User: My target is a bacterial DUF5615 domain-containing protein: MKILVDVNLTPRWVGFLGEHGLVAVHWSSLGALNAKDEELLEAAIRGEYVLLTHDQDMGTLLALKQTTQPSVVLLRTSDLRPEVVGPKLVSILNDLREDLQAGALVVVEDERIRLRRLPI

My starting nanobody, numbered sequentially along its chain, is: EVQLVESGGRLVRTGGSLRLSCAASGSPVSDLSFGWFRQAPGKEREVVALILKTDDETWHADFVKGRFTISRDNAKNTVYLQMNSLKPEDTAVYYCAAWDSMSNELYWGQGTQVTVSS

Folding the sequences together gives this model.
């Protein structure tokens, strides 16, 4: 499982995830910082990435386009810093590995996790 | 609970115009993102146009670009699909769908039939 980190999340996520045994890349190393959401979704499909983002529009596009890929992990926590939410996120990625490989939207909130299999 | 009711589908001639309406209840349309979809007999449902809650950003499929326009009227709590330069291949049942990003729920209307004759 490889992680694509959205442009709006800190590149420090790549190092954090790597320290926890997860391969990750930040969008800034692949494309333009002003790329449209569809471009990130398409790149995630091509590279077989799980997309990590806090942009609610990614979930909207998955739902309304009725696609089966890519899997998206949407962070809706009050703090987005890797040292704060990172341990929880690593646990989620490991626990939901099978769902994320099959196609899922996972919404991570401060007090709950919501999962929807794709297509939504 | 969000409920969606499409209307406006009918028989039109090639080259004609038609406006579909999607009336929403149970939530303000300003709190939702919307899509128009269509399904022709024996084919899979396909997305036609989207309007996002954020900034009313719109997207249109290539096969309708320049001919169809999605829009939102918050005062009437209604989403529209303006369809111009209609072709026989636009014949389908058209569905409205709404996405609530807070609840992560997708709601579908019942569909409205559009038929374009030669």

How does it sit on the target?

Reply: Binder F37, L50, W59, W99 and W108 gather around target T60 to Q66, a helix and the loop after it. Binder T54 hydrogen-bonds to target D57, with the like-charged binder E57 nearby. In CDR3, S101, S103 and N104 make backbone hydrogen bonds to target R76, R114 and R116 respectively, while binder L106 rests against target I120. Every structure and binding effect here is a computational prediction, not a measurement.

User: Is my colleague right that N104→W + L106→F binds more poorly than the start?

Reply: Yes, predicted binding is far poorer. The variant has no reliable pose, so the fate of the bond to target R116 and the packing on target I120 is unclear, and neither substitution can be blamed alone. The start remains the parent, meaning the best design so far.

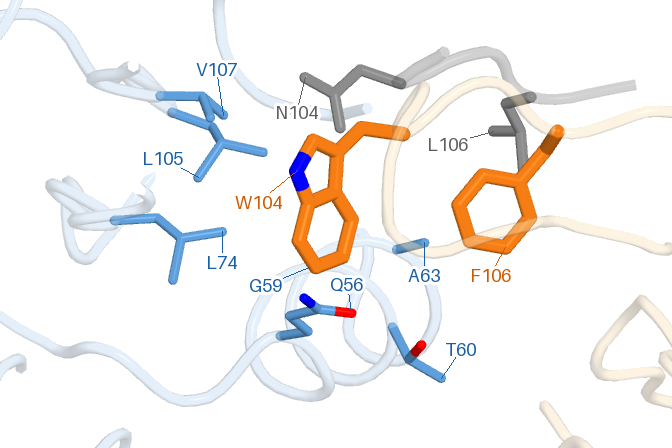
N104→W + L106→F, with old side chains gray, new ones orange and target residues, including Q56, T60, L105 and V107, blue. Each close-up shows one of several predicted models, with close polar atoms joined by dashes; the text follows the consensus of the predictions, so the two can differ.

User: True or false: W99→Y binds less tightly than the parent.

Reply: False; it is predicted to bind far more tightly, and becomes the parent. Tyrosine keeps the packing on target T60, A63 and L64 and adds G59, giving up tryptophan's hydrogen bond to T60 and its reach to L105 and I120. Binder W59 also leaves target K65. The smaller ring may simply sit better against the helix.

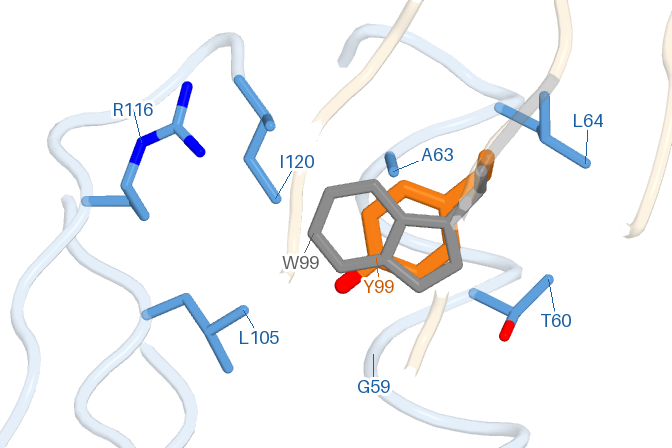
W99→Y beside target G59, T60, A63 and L64.

User: Does S103→Y improve on the parent?

Reply: No, predicted binding is on a par, so serine stays. This CDR3 position keeps its backbone bond to target R114 and adds one to R116, while binder Y99 reaches target I120. Bonding through the backbone may make the side chain less important.

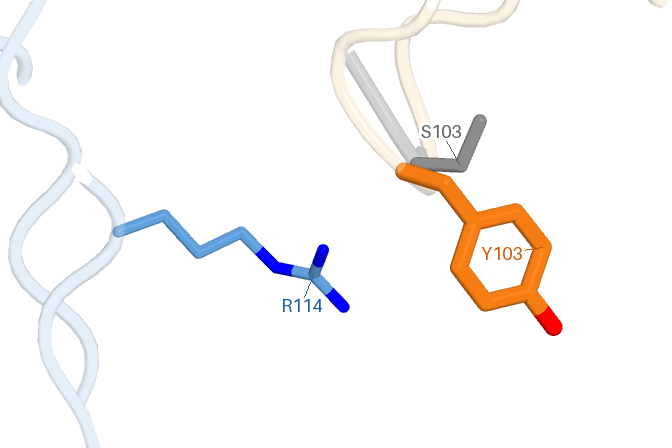
S103→Y beside target R114.

User: My colleague thinks S33→K weakens binding. Is that so?

Reply: Yes, the predicted loss is large. In CDR1, S33 only grazes target T60 and L64. Lysine presses against T60, but binder T54 loses its hydrogen bond to target D57, suggesting that the longer side chain crowds the helix.

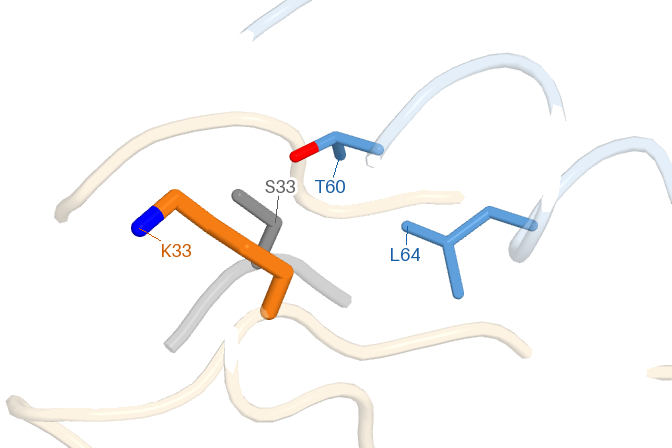
S33→K beside target T60 and L64.

User: True or false: E57→Y loosens binding.

Reply: False; computed binding is roughly equal, and the parent stands. This CDR2 glutamate has no consistent partner in the parent, and tyrosine merely brushes target E38. Binder L52 gains packing on target D57 and T60, and binder W59 on target K65, without evident benefit.

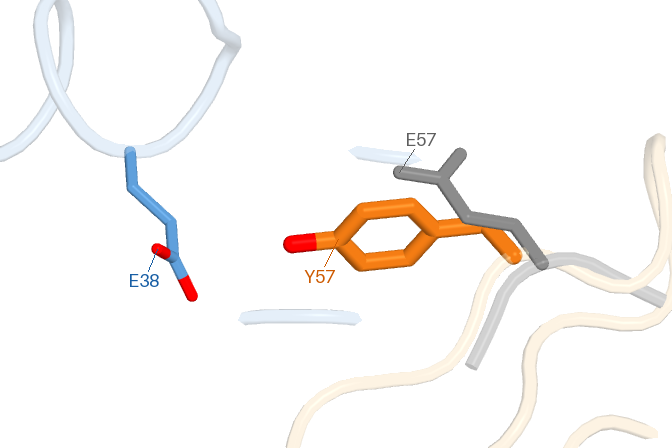
E57→Y beside target E38.

User: Does S101→R bind better than the parent?

Reply: No, predicted binding declines sharply. Arginine keeps serine's hydrogen bond to target Q56, packs against it and forms a salt bridge with target D57, but the backbone bond to target R76 disappears. Accommodating the long side chain may pull CDR3 out of position.

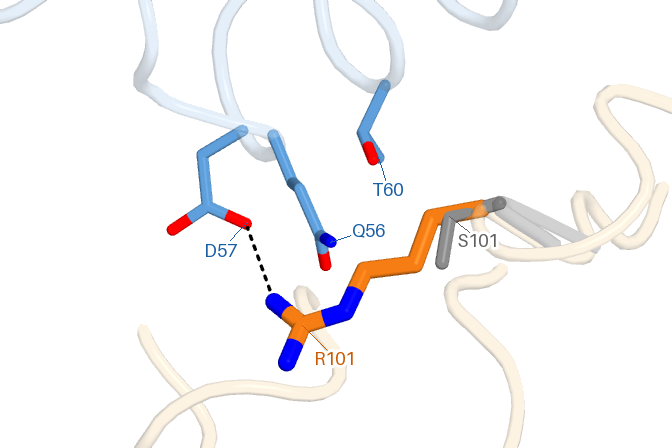
S101→R beside target Q56, D57 and T60.

User: Is Y99→H a poorer binder, as my colleague suspects?

Reply: Yes, far poorer in the prediction. Histidine still lies against target T60, A63 and L64 and hydrogen-bonds to T60, but no longer covers G59. Binder S103 loses its bond to target R114, and binder L106 leaves target I120. Perhaps the smaller, more polar ring supports CDR3 less well.

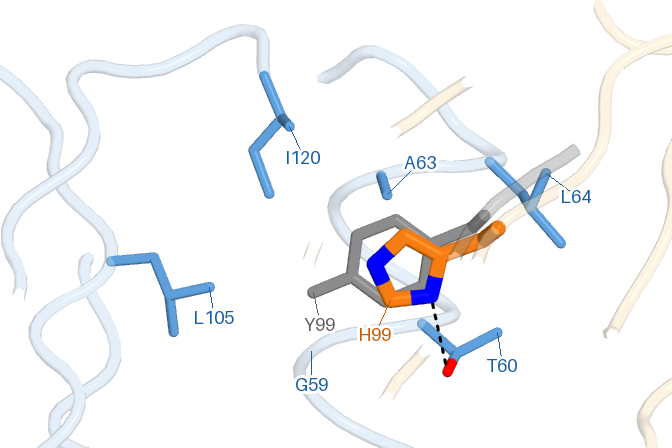
Y99→H beside target G59, T60, A63 and L64.

User: True or false: E105→I binds less tightly than the parent.

Reply: True, it is predicted to bind less tightly. In CDR3, E105 forms a salt bridge with target R116, which isoleucine hardly reaches. Binder L50 also loses target K65, and binder S101 its bond to target R76. The charge pair probably helps anchor the loop.

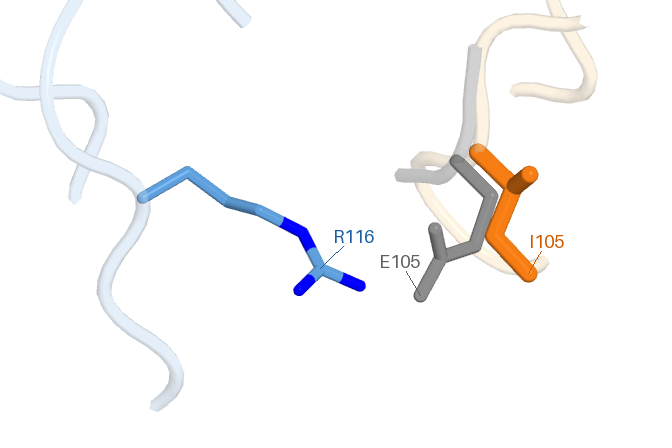
E105→I beside target R116.

User: Does Y99→F + L106→W improve binding?

Reply: No, computed binding falls steeply. In the parent, these CDR3 residues cover the target helix and target I120. The variant cannot be placed with confidence, so contacts cannot tell us whether the missing hydroxyl, the added bulk or both are responsible.

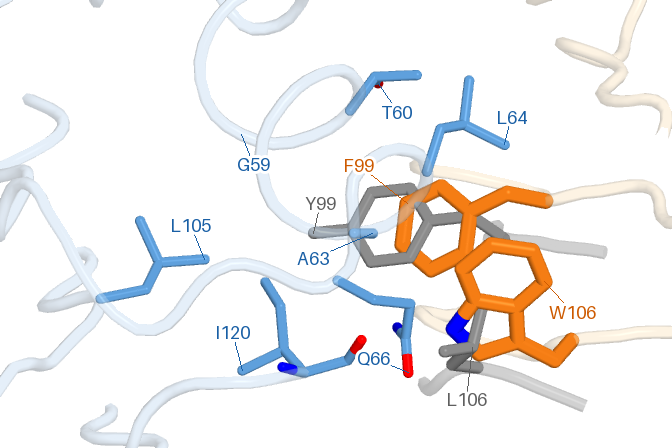
Y99→F + L106→W with target T60, A63, L64, Q66 and I120.

User: My colleague expects G35→Y to bind more poorly. Do you agree?

Reply: Yes, predicted binding is much weaker. In CDR1, G35 lightly touches target L64, and with tyrosine no dependable pose emerges. Glycine has no side chain, so it plausibly leaves room for the helix that a ring would obstruct.

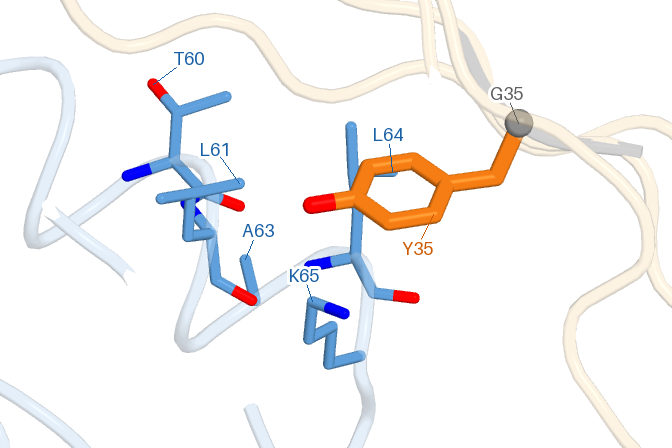
G35→Y laid onto the parent's pose, with target T60, L61, A63, L64 and K65.

User: True or false: L52→V weakens binding.

Reply: True, modelled binding is weaker. In CDR2, L52 packs against target L61, whereas valine only skims target D57 and L61. It is also hydrophobic, but seems too short to fill the space.

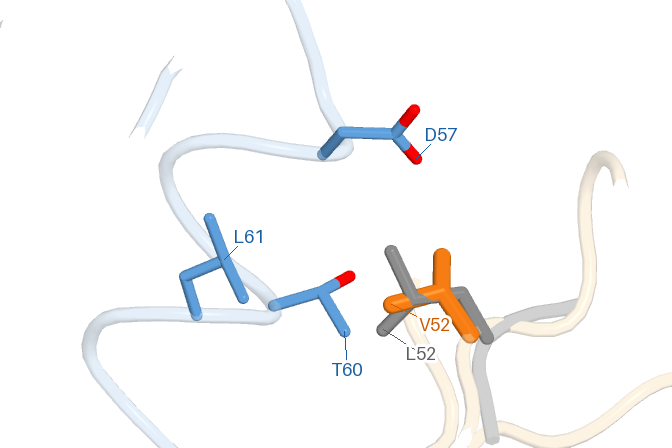
L52→V beside target D57, T60 and L61.

User: Is L52→F + Y99→F an improvement on the parent?

Reply: No, predicted binding declines greatly. Binder F52 contacts target T60 as well as L61, binder F99 keeps tyrosine's helix contacts, and binder W59 regains target K65. These contacts do not explain the loss, and neither substitution is tested alone.

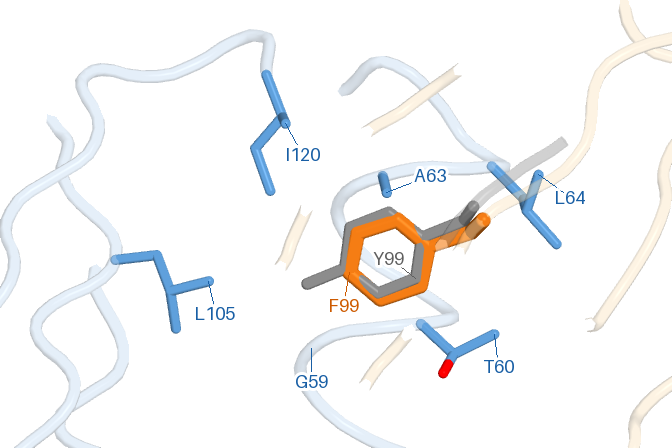
Y99→F beside target G59, T60, A63 and L64.

User: Is my colleague right that L50→I + L106→Y binds more poorly?

Reply: Yes, it is predicted to be weaker. In CDR2, I50 adds target L61 to L64 and K65. Binder Y106 packs against target A63 as well as I120, hydrogen-bonding to their backbones and to Q66. However, the CDR3 backbone bonds from S101 and S103 to target R76 and R114 vanish, and binder E57 approaches the like-charged target D37. Those costs may outweigh the gains, though neither substitution can be singled out.

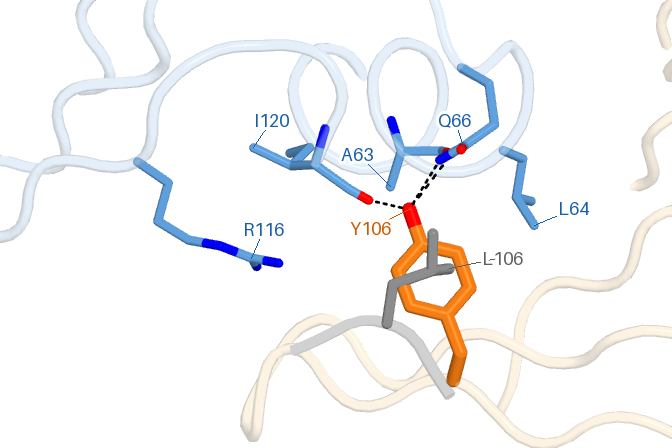
L106→Y beside target A63, Q66 and I120.

User: True or false: E57→Y + S101→D binds less tightly than the parent.

Reply: False; it is predicted to bind more tightly, and both substitutions carry forward. Binder Y57 hydrogen-bonds to target E38, where glutamate had no stable partner. Binder D101 keeps the backbone bond to target R76 but drops the bond to Q56. Binder L52 and W59 gain packing on target T60 and K65 respectively. Since E57→Y alone makes little difference, the aspartate appears to matter, by itself or with the tyrosine. Its charge may suit this arginine-rich surface, although it shows no salt bridge.

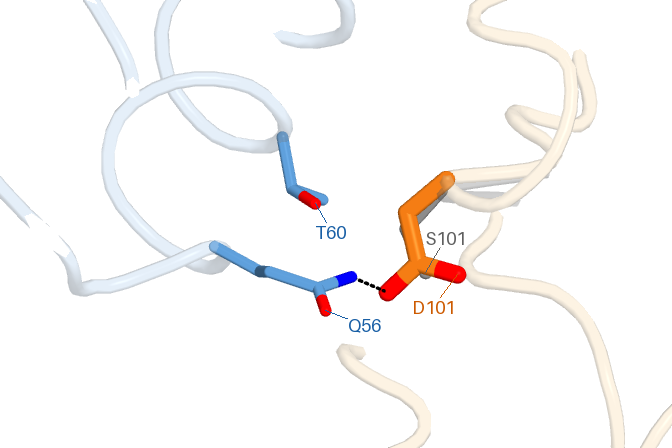
S101→D beside target Q56 and T60.

User: Does Y57→R improve on this new parent?

Reply: No, predicted binding is comparable, so tyrosine stays. Arginine trades the hydrogen bond with target E38 for a salt bridge with target D37, while binder L52 loses target T60. Either side chain seems acceptable beside this acidic pair.

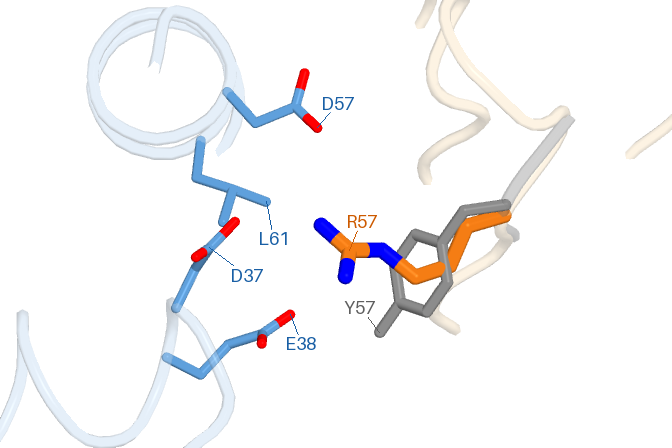
Y57→R beside target D37, E38, D57 and L61.

User: My colleague thinks N104→L binds more poorly. Is that true?

Reply: No, it is predicted to bind more strongly, and becomes the parent. Leucine keeps the backbone bond to target R116 and adds packing on the target's strand residues V107, R114 and R116, though binder Y99 loses target G59. Valine and the hydrocarbon stems of the arginines probably offer a nonpolar patch that suits leucine better than asparagine.

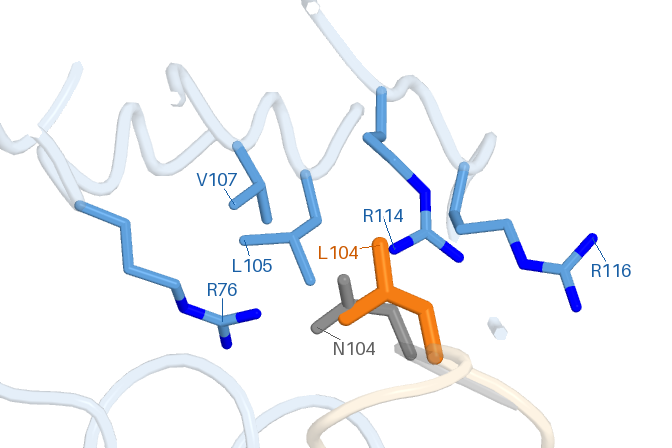
N104→L beside target V107, R114 and R116.

User: True or false: Y99→L loosens binding.

Reply: True, and the computed loss is large. Leucine retains target T60, A63 and L64 but misses I120, which tyrosine reaches in this parent. Despite some new contacts elsewhere, binder L104 loses target V107 and R114, and binder L50 loses target L61. The aromatic ring may help position its neighbours.

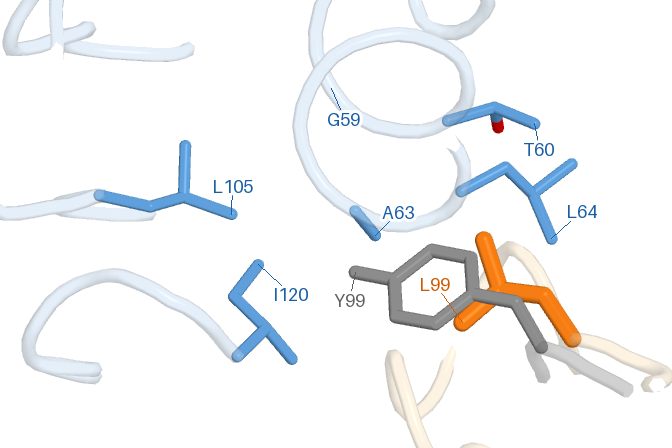
Y99→L beside target T60, A63, L64 and I120.

User: Does S103→M strengthen binding?

Reply: No, predicted binding is about level, and the parent is kept. Methionine makes the same backbone bond to target R114 as serine and adds nothing, consistent with the tolerance of tyrosine here.

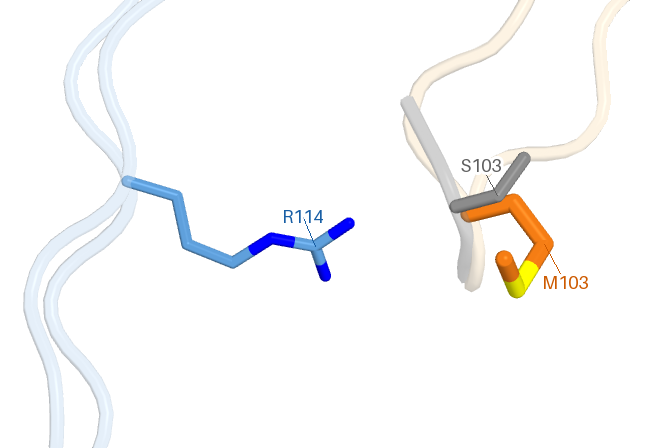
S103→M beside target R114.

User: Does S33→V bind more poorly, as my colleague believes?

Reply: Yes, predicted binding is far weaker. Valine turns serine's light touch on target T60 and L64 into packing, and binder D101 gains a hydrogen bond to target Q56. But binder L50 loses target L61 and K65, and, as with lysine, binder T54 loses its bond to target D57. Even modest bulk here may push the helix away from CDR2.

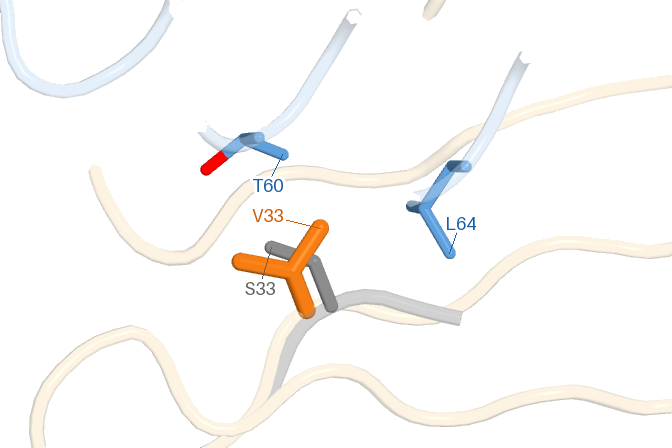
S33→V beside target T60 and L64.

User: Which design ranks highest overall?

Reply: The variant carrying E57→Y + W99→Y + S101→D + N104→L, which has a confidently modelled interface and is predicted to bind far better than the start.

Its sequence is: EVQLVESGGRLVRTGGSLRLSCAASGSPVSDLSFGWFRQAPGKEREVVALILKTDDYTWHADFVKGRFTISRDNAKNTVYLQMNSLKPEDTAVYYCAAYDDMSLELYWGQGTQVTVSS

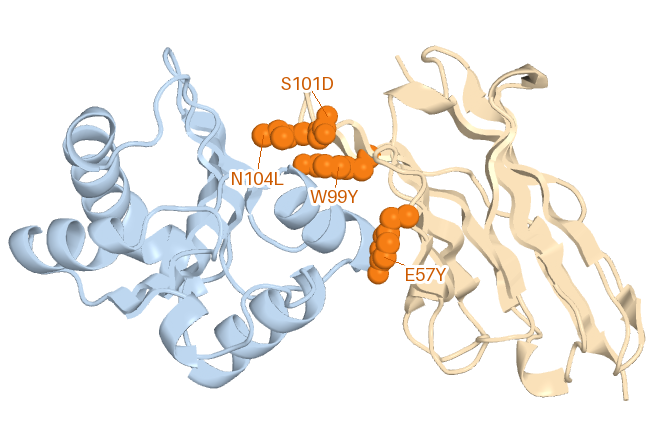
The whole final complex, with the target pale blue, the binder pale orange and side chains that differ from the start as orange spheres.

User: What does this target want from a binder?

Reply: The predictions favor a close fit around the target helix at T60 to K65. Binder position 99 does best with tyrosine, well ahead of tryptophan, histidine or leucine; phenylalanine appears only in paired substitutions, both far weaker in prediction. Binder F37, L50, L52, W59 and W108 supply the surrounding packing, with leucine preferred to valine at 52, while binder T54 bonds to target D57.

Along the target's arginines R76, R114 and R116, the predictions favor preserved CDR3 backbone bonds, a hydrophobic leucine at binder position 104 and a salt-bridging glutamate at 105, with binder L106 resting on target I120. Aspartate at binder position 101 is favored alongside tyrosine or arginine at 57, and position 103 tolerates varied side chains.

They argue against added bulk at binder positions 33 and 35 and against arginine at 101. Aromatics at 106 deserve caution, though they too appear only in pairs. Extra contacts often fail to help when they come at the expense of existing hydrogen bonds.